The binder covers a surface of the periplasmic nitrate reductase chaperone NapD, from Flavobacteriaceae, where largely hydrophobic strands lie between more polar loops. The binder is a 124-residue nanobody. All structures and outcomes here are computed predictions about the interface, not measurements.

Target sequence: MPIKSYLVHPSEGKKDQLAQKLSNMEHCEVLPAENEEVLILVTETNSKQEEEILKENLEQISDIKLMAMVSGFDTPKNT

Starting binder: QVQLQESGGGLVQAGGSLRLSCAASEHIDNINVMGWFRQAPGKEREFVAAINVEDGGTYYADSVKGRFTISRDNAKRTQYLQMSSLKPEDTAVYYCAALRLWRRGGKFYVKEYWGQGTQVTVSS

Computed backbone of the complex, before any changes:
Amino acid sequence: MPIKSYLVHPSEGKKDQLAQKLSNMEHCEVLPAENEEVLILVTETNSKQEEEILKENLEQISDIKLMAMVSGFDTPKNT
Amino acid sequence: QVQLQESGGGLVQAGGSLRLSCAASEHIDNINVMGWFRQAPGKEREFVAAINVEDGGTYYADSVKGRFTISRDNAKRTQYLQMSSLKPEDTAVYYCAALRLWRRGGKFYVKEYWGQGTQVTVSS
């Protein structure tokens, strides 16, 4: 199951809190942008079932204003 | 200054189809991702679809998967959203976006370009 990347807009004032929360989630790595109030979430799961569970958990996070998949962005991880 | 302009919105009956287009006012170098978002009255803006410019990979929100298709004409640098089997729940202002993502000195940077939106109304 693949590595995926997401562009994430946190709720106003919540960038650092959201980055910390996402970094603590299993299968997640966070790259905060230096110049904007956005971050990249990189996910790597071992099965389609794990991916669906992760997606459901992400959908429950209220500090996310906007999330868009941007797979194919140059990331440090390989599969 | 770069501006994205959406077109193709309008009023359509449920079950109908529309094709949205998005063009930039001038050339934008190094765009990584093009996408569509939407916002219904009283709701937050949400992701609809994205296409990776380099490899052509496409991604969709679960609510539109199988009904909407994003594509890009690389020669015209224009992206399209083909919407089929439309439902009243698809009623929203649709926004085109372009994203430039890069690294410099071990740090990560983003530039976002947004359109002004085009109204799509699906009647029952």
């Amino acid at each position: 199951m693949p590595i995926k990347s997401y562009l994430v807009h946190p709720s106003e004032g919540k960038k650092d809190q959201l980055a910390q929360k996402l970094s603590n989630m299993e299968h997640c790595e966070v790259l905060p942008a230096e110049n904007e109030e956005v971050l990249i979430l990189v996910t790597e799961t071992n099965s389609k079932q794990e991916e669906e569970i992760l997606k459901e958990n992400l959908e429950q996070i209220s500090d996310i204003k906007l999330m868009a998949m941007v797979s194919g962005f140059d990331t440090p991880k390989n599969t | 200054q770069v501006q994205l302009q959406e077109s193709g919105g309008g009023l359509v009956q449920a079950g109908g189809s529309l094709r949205l287009s998005c063009a930039a006012s001038e050339h934008i170098d190094n765009i990584n991702v093009m996408g569509w978002f939407r916002q219904a009255p009283g709701k937050e803006r949400e992701f609809v679809a994205a296409i990776n410019v380099e490899d052509g990979g496409t991604y969709y929100a679960d609510s539109v998967k199988g009904r909407f298709t994003i594509s890009r004409d690389n020669a015209k640098r224009t992206q399209y959203l083909q919407m089929s089997s439309l439902k009243p729940e698809d009623t929203a202002v649709y926004y085109c976006a372009a994203l430039r993502l890069w690294r410099r000195g071990g740090k990560f940077y983003v530039k976002e370009y947004w359109g002004q939106g085009t109204q799509v109304t699906v009647s029952s």

Numbering runs sequentially along each chain, not by an antibody scheme. The binder's CDR3 covers target Leu7, Val38 and Ile40 and follows the loop at Glu34 and Asn35. CDR2 meets the target from Met69 to Gly72, and the framework rests on target Leu66 and Ala68. Every mutation is made in the binder, on the current lead, which is initially the starting design.

## Variant 1

Against the target, the Asn52Tyr/Phe108Asn form is predicted to perform worse than the current lead, and is set aside. In the lead, Asn52 hydrogen-bonds to the backbone of target Gly72, while Phe108 lies against target Ala33 and Ile40 and pairs its backbone with Glu34. The variant cannot be placed reliably. A polar amide plausibly suits that hydrophobic patch poorly, but either mutation could be responsible.

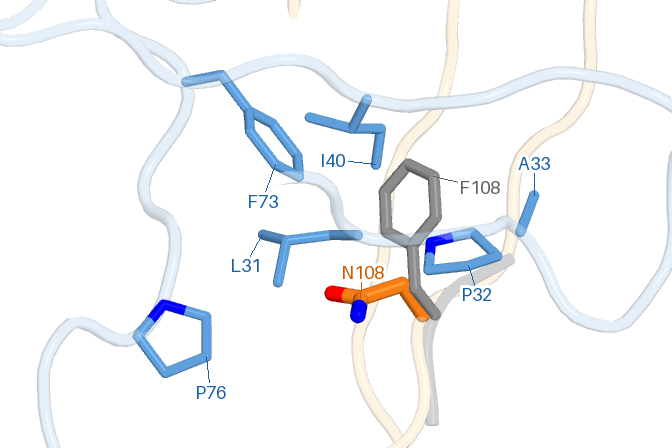
Phe108Asn near target Ala33, Ile40 and Phe73, with the old side chain gray, the new one orange and target residues blue. These views use one predicted model apiece and draw its polar contacts as dashes; the discussion ignores those that don't recur across predictions.

## Variant 2

With Asn52Ser/Val110Leu present, the binder's hold is expected to loosen, so the lead stands. Ser52 hydrogen-bonds to the target backbone at Met69 instead of Gly72. In CDR3, Leu110 keeps valine's contacts with target Asn35 and Val38 and adds Glu36. Binder Val33 loses target Val70, although other CDR1 and CDR2 residues gain contacts. This rearrangement does not clearly explain the decline.

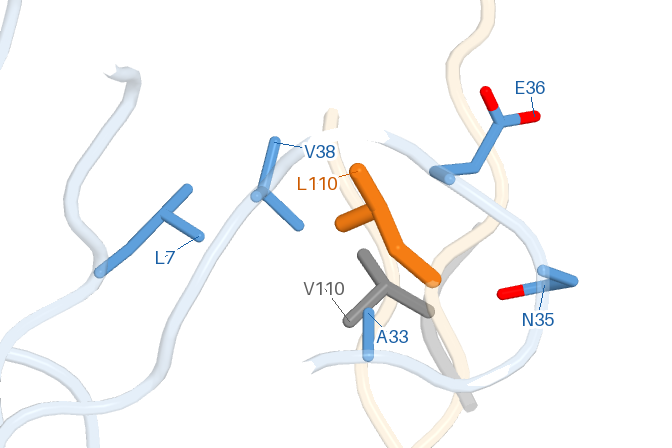
Val110Leu beside target Asn35, Glu36 and Val38.

## Variant 3

The Leu99Pro/Phe108Leu change seems to hurt predicted binding badly, and is dropped. Leu99 in CDR3 had covered target Leu7, and Phe108 the patch at target Ala33 and Ile40, but now no dependable complex emerges. Proline may distort the base of CDR3, and leucine offers less flat surface than an aromatic ring.

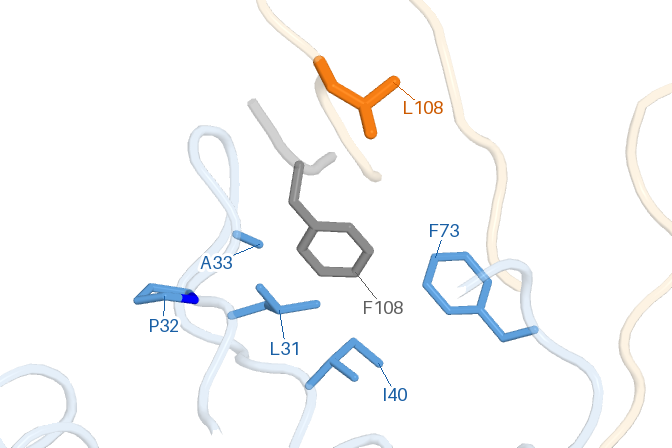
Phe108Leu, overlaid on the earlier pose, near target Leu31, Ala33 and Ile40.

## Variant 4

Given Tyr59Glu/Val110Leu/Lys111Arg, the binder is predicted to bind better, and this becomes the current lead. Glu59 in CDR2 retains tyrosine's contacts with target Met69 and Ser71, adds Val70 and forms a salt bridge with Lys4. Leu110 keeps its backbone hydrogen bond to target Asn35 and reaches Ile40 as well as Val38, and binder Leu101 also gains Ile40. Arg111 only grazes target Asn35 and Glu36, where lysine had no steady contact.

Charge pairing and fuller hydrophobic cover may both contribute. Val110Leu also appears in the poorer second variant, so it does not guarantee a gain.

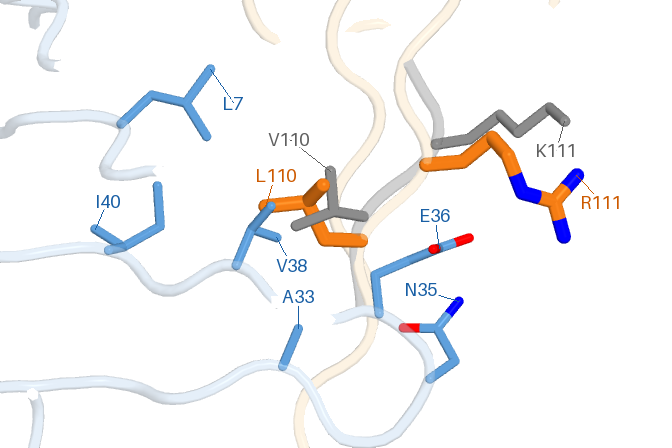
Val110Leu/Lys111Arg with target Asn35, Glu36, Val38 and Ile40.

## Variant 5

If Tyr109Asp/Glu112Asp is made, modelled binding is far poorer, and the lead is kept. Tyr109 had rested on target Glu34 and Asn35, and Glu112 had hydrogen-bonded to target His9. The new arrangement is uncertain. Asp109 may be repelled by the acidic target loop, and the shorter Asp112 may fail to reach the histidine.

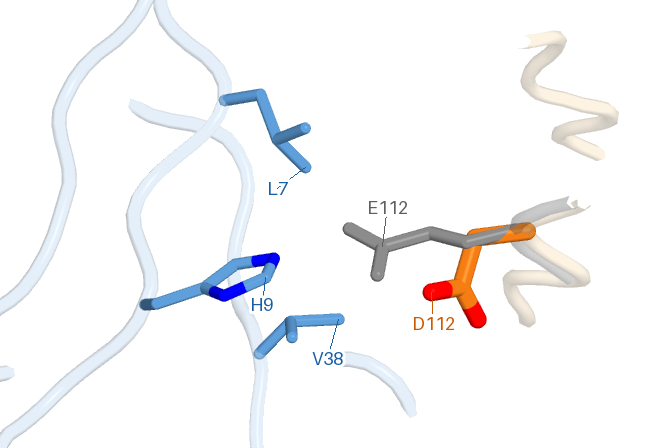
Glu112Asp, overlaid on the earlier pose, near target Leu7, His9 and Val38.

## Variant 6

For Asn52Phe/Thr58Asn, the computed verdict is destabilizing for binding, and neither is retained. In this lead, Asn52 hydrogen-bonds to the backbone of target Ser71 and Gly72. Phe52 instead lies against Met69, Val70 and Ser71, and Asn58 loses threonine's faint touch on Ser71. Binder Leu110 also shifts off target Ile40. The added nonpolar contact apparently does not repay these losses.

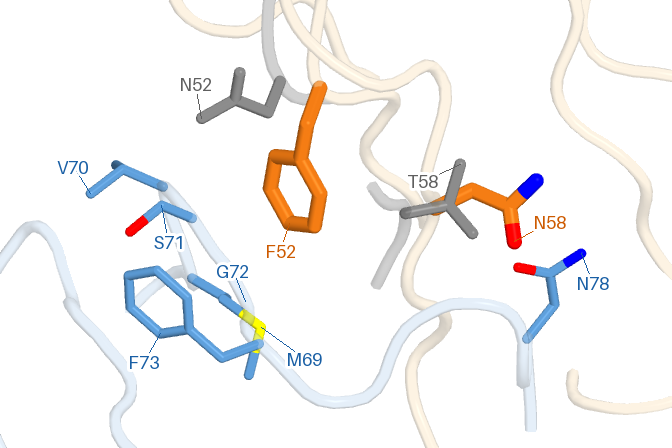
Asn52Phe/Thr58Asn along target Met69, Val70, Ser71 and Gly72.

## Variant 7

The Asp55Ser/Arg103Lys/Tyr109Pro form is predicted to perform far worse than the current lead, which stays. Asp55 had only brushed target Gly72, and Arg103 target Leu31 and the C-terminal tail. No trustworthy placement is found. Suspicion falls on Pro109, which removes the ring lying on target Glu34 and Asn35 and may bend a backbone that is hydrogen-bonded on either side.

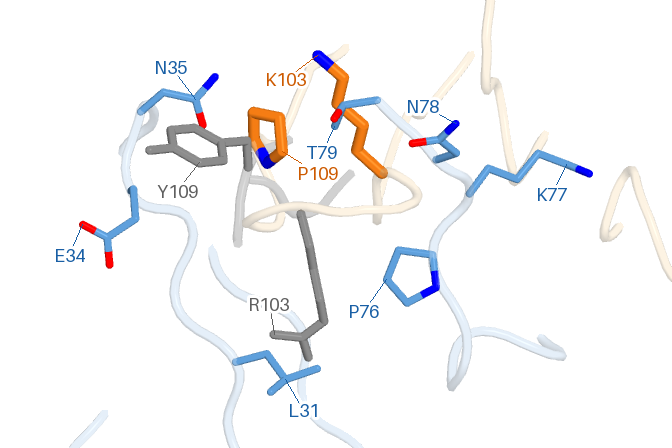
Arg103Lys/Tyr109Pro, overlaid on the earlier pose, near target Leu31, Glu34, Asn35 and Pro76.

## Variant 8

With Asn52Gln/Tyr109Leu in place, the hold is expected to loosen greatly, and the pair is discarded. The model cannot settle on a binding geometry. Glutamine's extra methylene may misplace the amide that bonded to target Ser71 and Gly72, while leucine may be a poor substitute for tyrosine against polar Glu34 and Asn35.

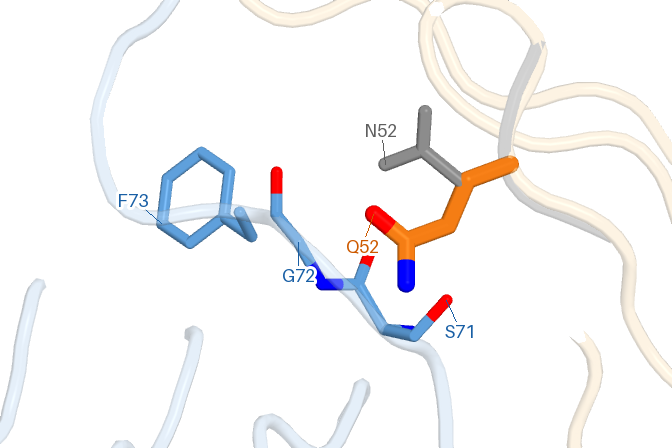
Asn52Gln, overlaid on the earlier pose, beside target Ser71, Gly72 and Phe73.

## Variant 9

The Leu101Ser/Leu110Met change seems to help predicted binding, and gives the new lead. Ser101 stays against target Phe73 but gives up Ile40. Met110 preserves leucine's contacts with target Asn35, Val38 and Ile40 and extends to Ala33 and Phe73. Flexible methionine may fit this hydrophobic surface more fully, perhaps using room freed at position 101.

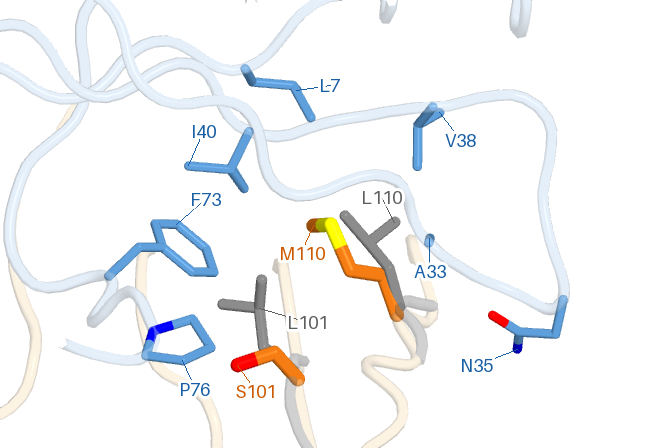
Leu101Ser/Leu110Met among target Ala33, Val38, Ile40 and Phe73.

## Variant 10

Given Ala50Ile/Gly57Val/Ser101Tyr, the binder is predicted to bind worse, so the lead is unchanged. Each larger side chain keeps the same target partner: Ile50 meets Val70, Val57 skims Ser71 and Tyr101 meets Phe73. Meanwhile binder Asn32 loses target Phe73, and binder Glu59 loses target Lys4 and Val70. The bulk seems to displace neighbours without finding new partners.

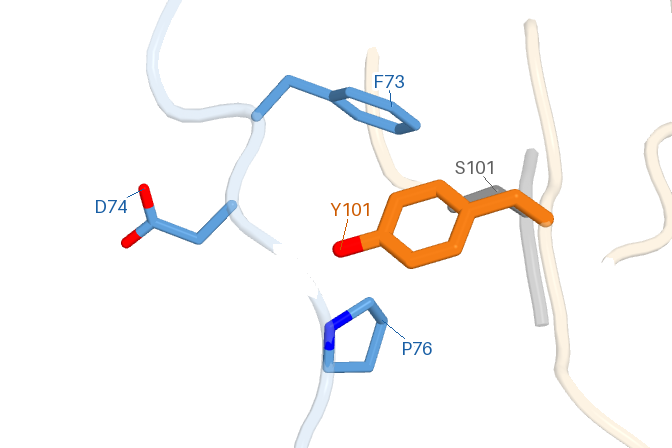
Ser101Tyr beside target Phe73, Asp74 and Pro76.

## Variant 11

If Leu99Val/Phe108Trp/Tyr109Ile is made, binding is expected to be far poorer, and none is carried forward. In the lead, Phe108 sits among target Leu31, Ala33, Ile40 and Phe73. Tryptophan may overfill that site, valine may fall short of target Leu7, and isoleucine may fit target Glu34 and Asn35 poorly. Without a reliable structure, these remain conjectures.

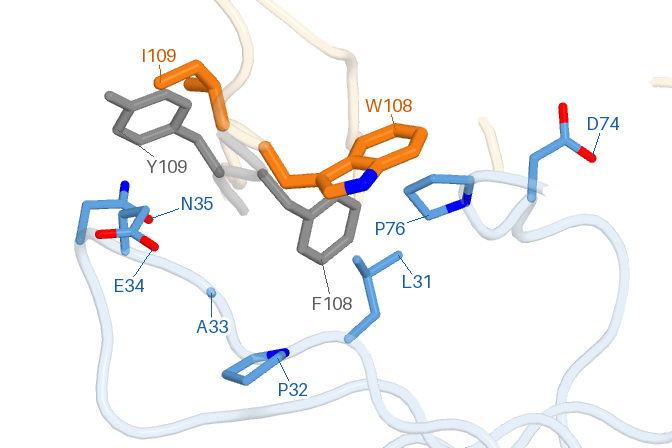
Phe108Trp/Tyr109Ile, overlaid on the earlier pose, near target Leu31, Ala33, Glu34 and Asn35.

## Variant 12

Val33Gly/Asn52His is computed to be strongly destabilizing for binding, and is rejected. Glycine removes the CDR1 side chain that covered target Val70 and Phe73. His52 gives up asparagine's hydrogen bond to target Ser71 and hardly reaches Gly72. The salt bridges from binder Glu59 and Asp62 to target Lys4 and Lys55 also vanish, suggesting that this whole side of the interface slackens.

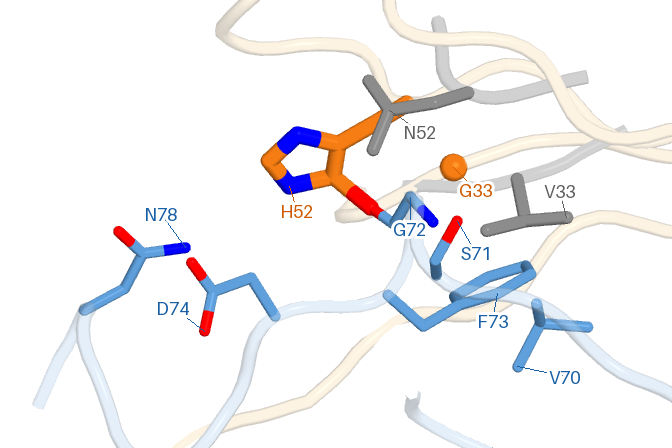
Val33Gly/Asn52His facing target Val70, Ser71, Gly72 and Phe73.

## Variant 13

Against the target, the Leu99Gln/Tyr109Ile form is predicted to perform far worse, leaving the current lead in place. Its contacts cannot be assigned with confidence. Glutamine would put a polar group where leucine met target Leu7, and isoleucine again removes the ring from target Glu34 and Asn35. Either could account for the loss.

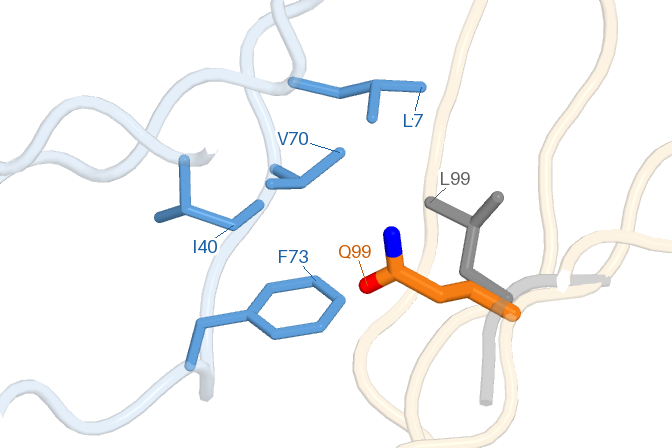
Leu99Gln, overlaid on the earlier pose, near target Leu7, Ile40, Val70 and Phe73.

## Variant 14

With Phe108Tyr/Met110Ala present, the modelled hold loosens sharply, and both are dropped. The original side chains share target Ala33, Ile40 and Phe73. No convincing complex is obtained, but tyrosine may force a hydroxyl into nonpolar surroundings, and alanine would leave much of methionine's space empty.

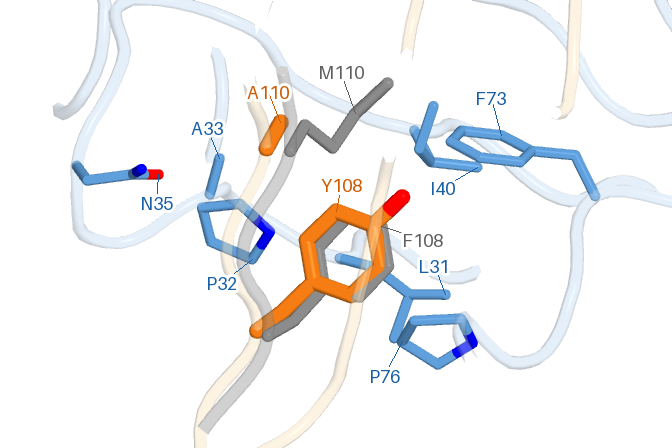
Phe108Tyr/Met110Ala with target Leu31, Ala33, Ile40 and Phe73.

## Variant 15

The Phe108Met/Tyr109Ser change appears to hurt predicted binding severely, so the lead remains. It removes adjacent rings, one from the hydrophobic patch around target Ile40 and one from target Glu34 and Asn35. The binder's position becomes uncertain, perhaps because a flexible chain and a small polar group cannot reproduce those broad surfaces.

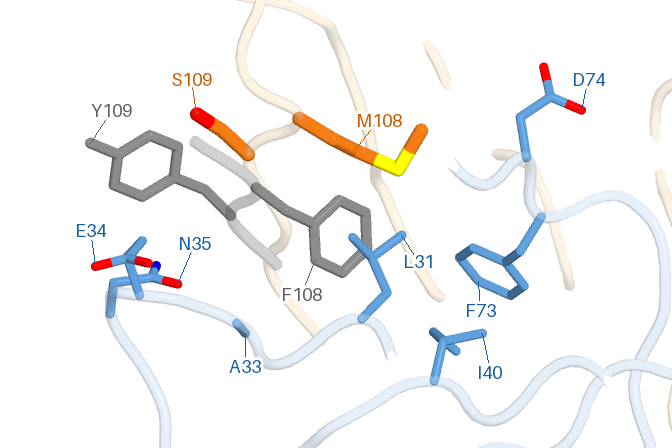
Phe108Met/Tyr109Ser, overlaid on the earlier pose, near target Ala33, Glu34, Asn35 and Ile40.

## Variant 16

Given Leu99Phe/Ser101Gly, the binder is expected to bind better, and both mutations are kept. Phe99 covers target Leu7 as leucine did, while Gly101 retains only a trace of serine's contact with target Phe73. Binder Glu59 loses its salt bridge to target Lys4. The contacts do not explain the gain, though a larger hydrophobe beside a smaller neighbour may fit more closely.

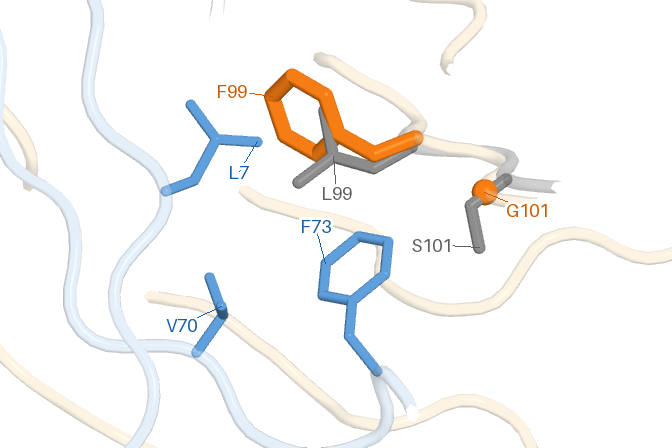
Leu99Phe/Ser101Gly with target Leu7, Val70 and Phe73.

## The resulting design

The best design overall is variant 16: QVQLQESGGGLVQAGGSLRLSCAASEHIDNINVMGWFRQAPGKEREFVAAINVEDGGTEYADSVKGRFTISRDNAKRTQYLQMSSLKPEDTAVYYCAAFRGWRRGGKFYMREYWGQGTQVTVSS

It carries Tyr59Glu/Leu99Phe/Leu101Gly/Val110Met/Lys111Arg and is predicted to bind far better than the starting design, with moderate confidence in the modelled interface.

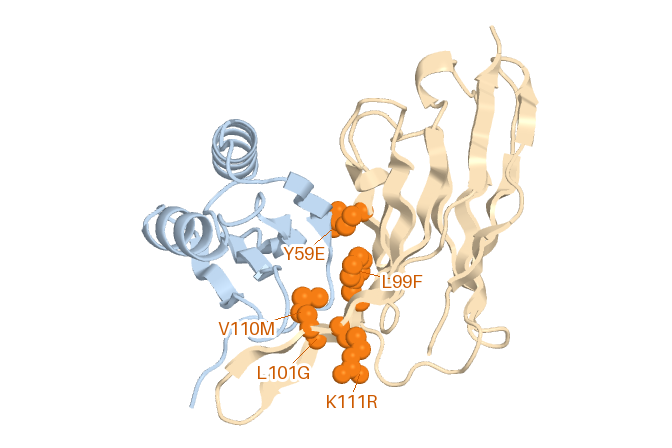
The whole final complex, with the target pale blue, the binder pale orange and side chains that differ from the start as orange spheres.

## What the target wants

Because the mutations come in groups, preferences at single positions are inferences. The predictions favor hydrophobic CDR3 side chains over the target's strands: Phe99 on target Leu7, Phe108 on target Leu31, Ala33 and Ile40, and Met110 across target Leu7, Val38, Ile40 and Phe73, with a small residue at binder position 101. They also favor keeping Tyr109 on target Glu34 and Asn35, flanked by backbone hydrogen bonds to that loop.

Around this core, the favored binder keeps Val33 on target Val70 and Phe73, Asn52 bonded to the target backbone at Ser71, and Glu112 bonded to target His9. Framework Phe37 and Phe47 cover the strand around target Ala68, and Asp62 pairs with target Lys55, though these three are untested. The salt bridge to target Lys4 appears dispensable.

The predictions argue against replacing binder Asn52, Phe108 or Tyr109, since every variant that does so fares worse, even with a similar side chain. They also discourage a smaller or polar residue at binder position 99, stripping the side chain at 33 or 110, and adding bulk at 50, 57 and 101 together.